# Shaping an antibody interface against a protein adenylyltransferase

The starting design is an antibody Fv that sits on a protein adenylyltransferase mainly through its light chain.

Target: MENLTKEIILEEIEKNKQTLKKLGVKTLTLFGSFARDEQKKSSDIDFLVEFEEGRGLFDDYMGALHFLEELFNKKIDLVKPHLVKNALKPYILEGVKYDTKI

Starting design: VH: EVQLVQSGAEVKKPGSSVKVSCKASGGTFSSSAFSWVRQAPGQGLEWMGGISPKLGTTNYAQKFQGRVTITADESTSTAYMELSSLRSEDTAVYYCARHPGPEFIEIESWGQGTLVTVSS VL: NFMLTQPHSVSESPGKTVTISCTRSSGNIGIYEVYWYQQRPGSAPTTVIYRDDERPSGVPDRFSGSIDSSSNSASLTISGLKTEDEADYYCQSPDPSGFSLVFGGGTKLTVL

Structure prediction before any mutation:
């Protein structure tokens, strides 16, 4: 998609909740440059992902990643919250972000 | 301190299989993930796959999918890696590695390595 | 997947300082922790830096790690080089999925 903004990204997530739910996604959180309106044409889209209990293993994770990459035609950095450096967790969790409960 | 002791060196023919064991002592076996990493002569480290008993998952690098089987026996605190359809390019030192938690993030300790030589 | 790129080799004289780089091809290196392993010939790797810049017990303080978010890279710096530092060094960082590990290609350090 050309000229992606956080508003367009969030709208597309809303439209596609059913697909994300089938992939086991519980919460998808936009953060990073798109959340701050600082993105460039080359910017990756950064999401934190939480999966339903018992979900989020390899097939679910890769399915969600590929779906989001196809949806936005951009590289996606799909991050499980526990992989974030402890030193950065406050900045990401308390910084500019947009949670979407699926 | 966690220690990992691997089975001894093996010489194998092409087309056969090898099963390497890795016995862990110290720590809680079931709360740790275990990886297998190989190193061909003069080459770098190559992750083959791993097992996480707590998460109930076994993961393989795509290159080895279909040829490698990784298992764990909690009663003996031993992880295993079996590589089938061996070729000469599978000649390498095979390391087991223990992760402090159930995911493949950092390596806490390494086994001593097991040389597997594949020759006719 | 992503790659971690290291120089093939570096060399420096005893007593001097060397820096080994590790560049991440995709994803922000600032989000993910970086680990460094030392492997002497004929031996298993051992950890020299974990969580970007922390040293395990027994690792001399002349070993240090750092992150440079602007170049999307990590560095291992060894000051006061000793001949026993001659080894291969590998960086490693988790895959974003948490289901695999990625190692750098390794750097041979020669102390001349």

All structures and binding effects here are computed rather than measured. Numbering runs sequentially along each chain, without a standard antibody scheme.

Target Lys85 is a focus of the interface: light Gly30, Ile31 and Tyr32 hydrogen-bond to it through their backbones, light Glu33 packs against it, and light Asp52 forms a salt bridge. In CDR-L3, light Ser97 meets target Tyr61 and Lys80, while light Phe99 covers target Leu57 and Phe58. Heavy Thr57, Glu103 and Ile105 contact target Leu57, His82 and Leu83, respectively.

## 1. Heavy E103F/light D52N

The mutant heavy E103F/light D52N is predicted to weaken binding relative to the starting design. Phenylalanine cannot reproduce heavy Glu103's hydrogen bond to target His82, and asparagine lacks the charge that pairs light Asp52 with target Lys85. No reliable pose emerges, and either loss could be responsible.

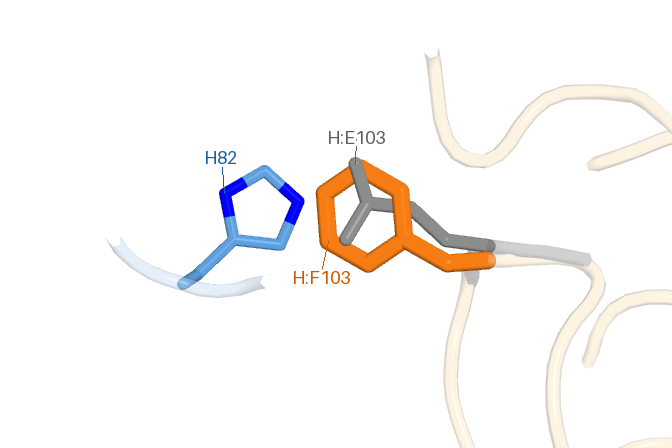
Heavy E103F is overlaid on the earlier pose near target His82, with the old side chain gray, the new one orange and target residues blue. Only one of the repeated predictions is pictured each time, with dashes for its possible hydrogen bonds; a bond that most other predictions lack is treated as absent in the text.

## 2. Light S26R/G98Y

Light S26R/G98Y is predicted to strengthen binding and becomes the current lead. The contacts do not explain why. Light Arg26 lies near the like charge of target Lys75, light Tyr98 only grazes target Phe58, and light Ser97 loses its backbone hydrogen bond to target Lys80.

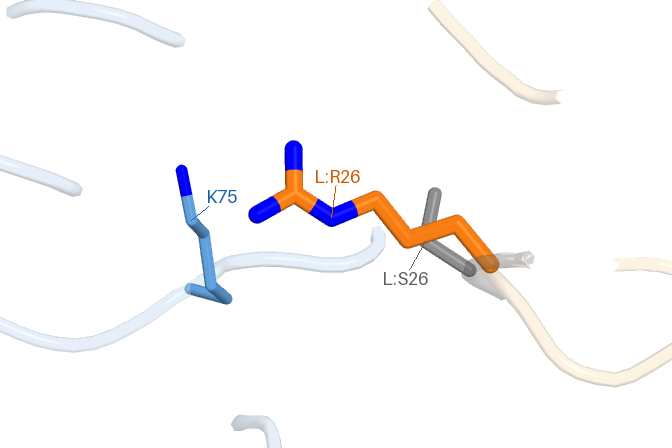
Light S26R is shown beside target Lys75.

## 3. Light F99D

Light F99D is predicted to boost binding greatly and is carried forward. The phenylalanine packs against target Leu57, Phe58 and Lys80; the aspartate keeps the lysine contact and adds a salt bridge to it. Light Phe2 and Pro96 now pack against target Tyr61, and the proline's backbone hydrogen-bonds to target Lys80. Charge pairing appears to seat this loop better than aromatic packing does.

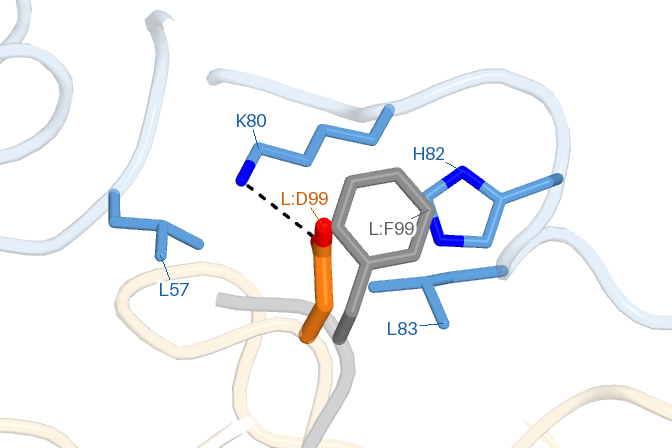
Light F99D appears with target Leu57, Lys80, His82 and Leu83, the old binder overlaid on the new pose.

## 4. Light D99R

With light D99R, binding is predicted to weaken sharply, so the current lead stands. The mutant cannot be placed with confidence. Arginine puts a positive charge where aspartate pairs with target Lys80, probably turning attraction into repulsion.

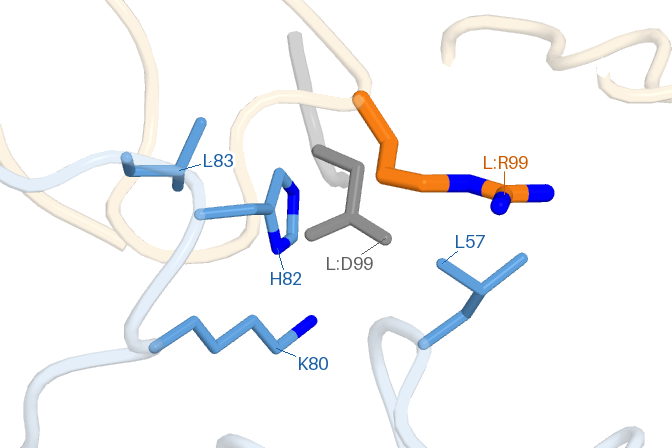
Light D99R is overlaid on the earlier pose near target Leu57, Lys80, His82 and Leu83.

## 5. Light P94W/P96M

Light P94W/P96M is predicted to diminish binding greatly. Light Trp94 retains contact with target Leu83, and light Met96 packs against target Tyr61 and Leu83 but lacks the backbone hydrogen bond to target Lys80. Heavy Glu103 and Ile105 also lose their packing, suggesting that the added bulk displaces CDR-H3.

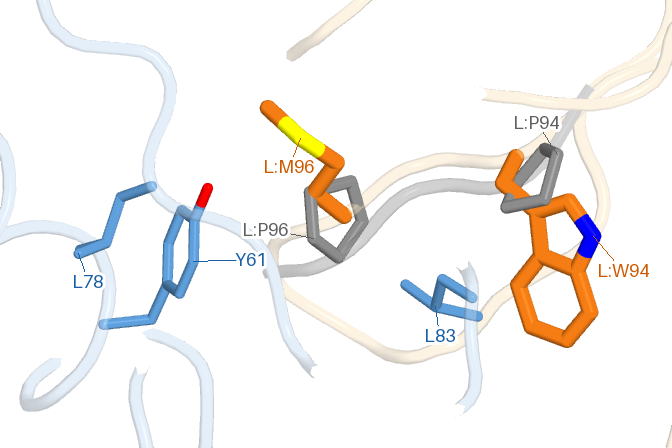
Light P94W/P96M is shown with target Tyr61, Leu78 and Leu83.

## 6. Light D52N/P96L

Combining light D52N/P96L is predicted to weaken binding severely. One mutation removes the charge facing target Lys85; the other replaces the proline whose backbone bonds to target Lys80. No dependable pose results, and the two effects cannot be separated.

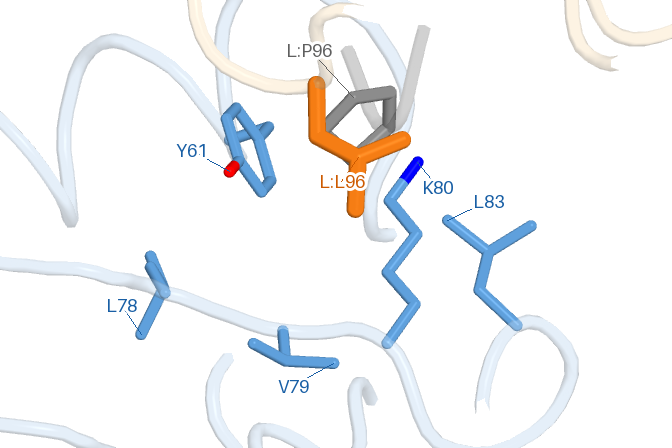
Light P96L appears among target Tyr61, Leu78, Val79, Lys80 and Leu83.

## 7. Light E33L/D99L

The light E33L/D99L mutant is predicted to diminish binding steeply. Leucines replace acidic side chains beside target Lys85 and Lys80. Although the mutant's placement is uncertain, nonpolar groups are plausibly poor substitutes beside these positive charges.

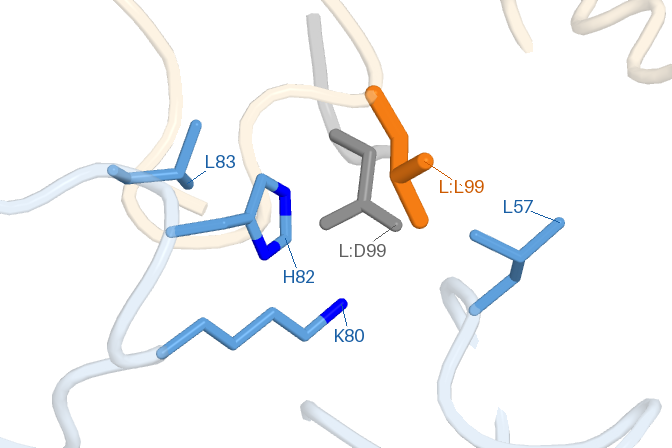
Light D99L is overlaid on the earlier pose near target Leu57, Lys80, His82 and Leu83.

## 8. Heavy E103Y/light R26P

Heavy E103Y/light R26P is predicted to weaken binding. The tyrosine preserves packing against target His82. In the current lead, light Arg26 now rests on target Leu65 and forms a salt bridge with target Glu69, and proline does neither. Light Ile31 also loses its backbone bond to target Lys85; new contacts with target Phe58, Asp77 and Leu78 apparently fail to compensate.

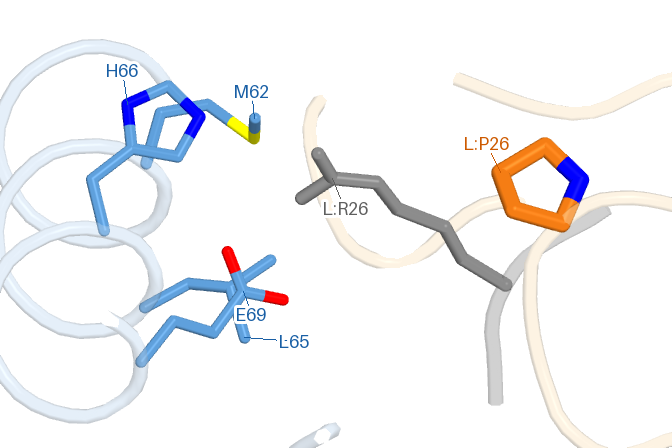
Light R26P is shown with target Met62, Leu65, His66 and Glu69.

## 9. Light R26S/D99F

Restoring two starting residues through light R26S/D99F is predicted to diminish binding greatly. The salt bridges to target Glu69 and Lys80 disappear, and the pose shifts. Light Phe99 again covers target Leu57 and Phe58, but light Phe2, Ile31 and Pro94 lose packing contacts.

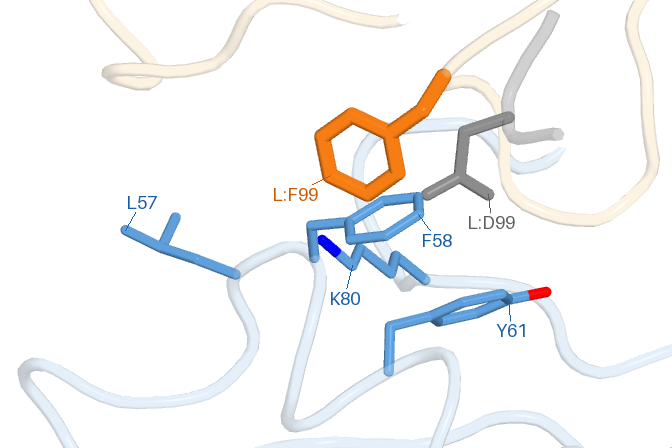
Light D99F appears with target Leu57, Phe58, Tyr61 and Lys80, the old binder overlaid on the new pose.

## 10. Light D95V/P96L

For light D95V/P96L, binding is predicted to weaken sharply. Neither residue at light position 95 has a steady target contact. Light Leu96 only brushes target Tyr61 and Leu83 and loses the hydrogen bond to target Lys80, while light Ser97 loses its backbone bond to target Phe58. An altered loop shape could explain these losses.

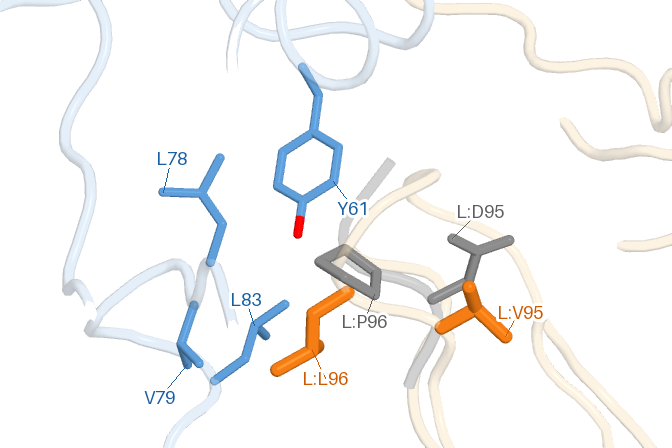
Light D95V/P96L is shown with target Tyr61, Leu78, Val79 and Leu83.

## 11. Light D95T

Light D95T alone is predicted to diminish binding greatly. The mutant has no reliable pose, and direct contacts offer no explanation, since light Asp95 makes no persistent ones. The aspartate may instead support the conformation of CDR-L3.

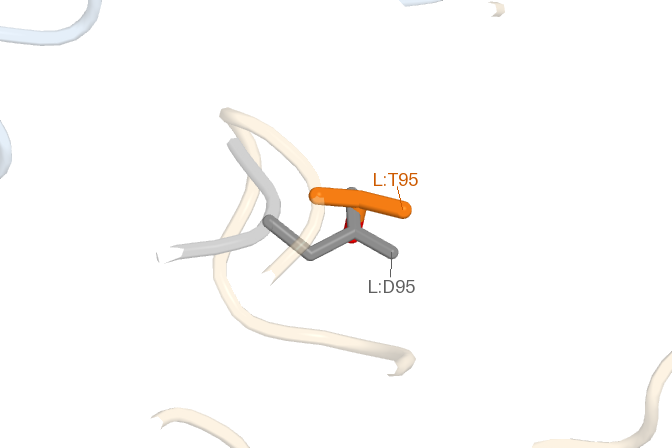
Light D95T is shown with no target residue close enough to draw.

## 12. Light R26S

By itself, light R26S is predicted to weaken binding. The short serine loses the contacts with target Leu65 and Glu69, and light Phe2 leaves target Tyr61. The penalty is smaller than for light R26S/D99F, implying that both positions contribute.

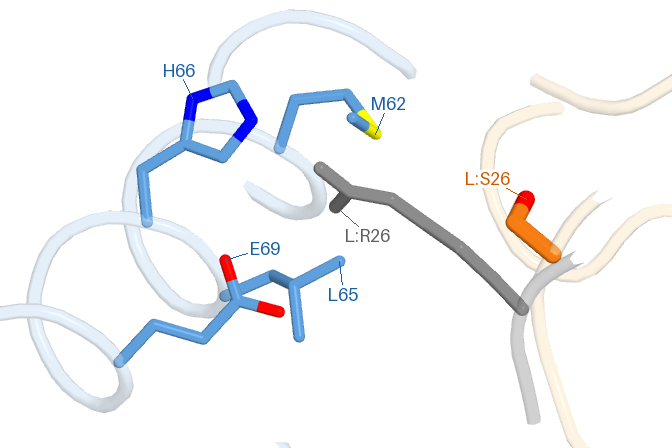
Light R26S appears with target Met62, Leu65, His66 and Glu69.

## 13. Light D52Q/D99W

Light D52Q/D99W is predicted to weaken binding severely. Target Lys85 and Lys80 both lose their aspartate partners, a likely reason that no convincing pose is found.

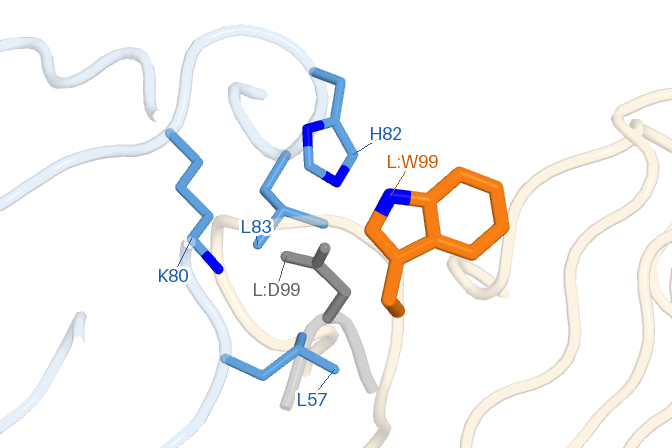
Light D99W is overlaid on the earlier pose near target Leu57, Lys80, His82 and Leu83.

## 14. Heavy E103D/light Y98N

Heavy E103D/light Y98N is predicted to boost binding and becomes the current lead. Packing against target His82 and Phe58 gives way to glancing contacts from the smaller heavy Asp103 and light Asn98, respectively. These contacts do not account for the gain, and neither mutation can be credited alone.

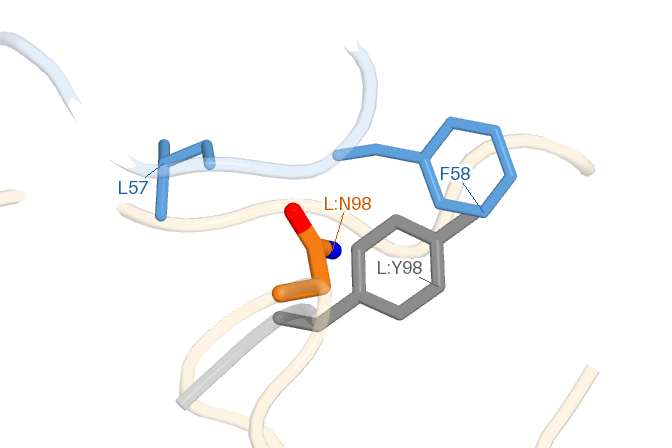
Light Y98N is shown beside target Leu57 and Phe58.

## 15. Light P96Y/D99Q

Against the current lead, light P96Y/D99Q is predicted to diminish binding greatly. Glutamine cannot form the salt bridge to target Lys80, and tyrosine replaces the compact proline against target Tyr61. Either could unseat the loop, but the pose is too uncertain to tell.

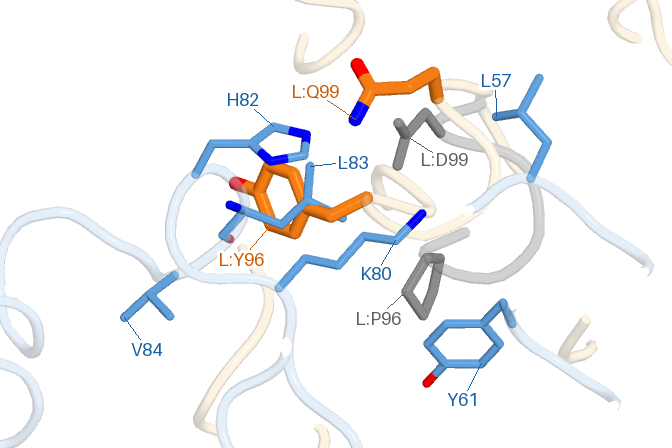
Light P96Y/D99Q is overlaid on the earlier pose near target residues including Leu57, Tyr61, Lys80 and Leu83.

## 16. Light Y32E

Light Y32E is predicted to weaken binding sharply. The glutamate keeps the packing against target Leu83 and the backbone bond to target Lys85, yet the pose shifts. Light Phe2, Arg26 and Gly30 lose their contacts with target Tyr61, Leu65 and Lys85, respectively. A mutation can thus preserve its own contacts while disturbing others.

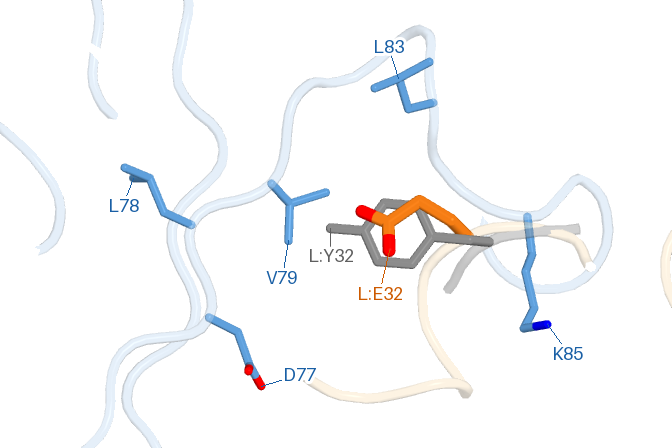
Light Y32E appears with target Asp77, Leu78, Val79, Leu83 and Lys85.

## The final design and what the target favors

The best design is mutant 14, carrying heavy E103D and light S26R/G98N/F99D. Together these mutations are predicted to strengthen binding greatly over the start, and the interface is modelled with confidence.

Final design: VH: EVQLVQSGAEVKKPGSSVKVSCKASGGTFSSSAFSWVRQAPGQGLEWMGGISPKLGTTNYAQKFQGRVTITADESTSTAYMELSSLRSEDTAVYYCARHPGPDFIEIESWGQGTLVTVSS VL: NFMLTQPHSVSESPGKTVTISCTRSRGNIGIYEVYWYQQRPGSAPTTVIYRDDERPSGVPDRFSGSIDSSSNSASLTISGLKTEDEADYYCQSPDPSNDSLVFGGGTKLTVL

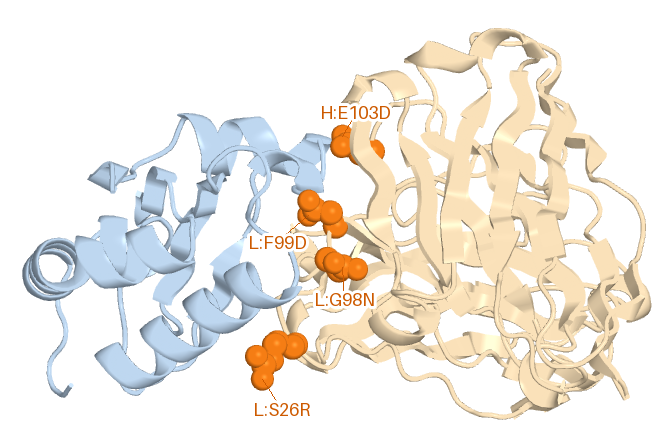
The final complex shows the target in pale blue and the binder in pale orange, with side chains that differ from the start as orange spheres.

The predictions favor an acidic partner for each of two target lysines. Light Asp99 opposite target Lys80 has the clearest support. Light Asp52 pairs with target Lys85 alongside the CDR-L1 backbone bonds, although it is never changed alone. Light Arg26 is preferred to serine and reaches target Leu65, though its salt bridge to target Glu69 is not among the final contacts.

Between these sites, the models favor compact CDR-L3 residues: light Pro96 on target Tyr61, light Ser97 against target Phe58 and Met62, and light Pro94 joining light Tyr32 and heavy Ile105 around target Leu83. Small polar residues suffice at heavy position 103 and light position 98. The changes to avoid are neutral or positive residues at light position 99, bulkier replacements for the CDR-L3 prolines, glutamate at light position 32, and replacing light Asp95 merely because it lacks a target contact.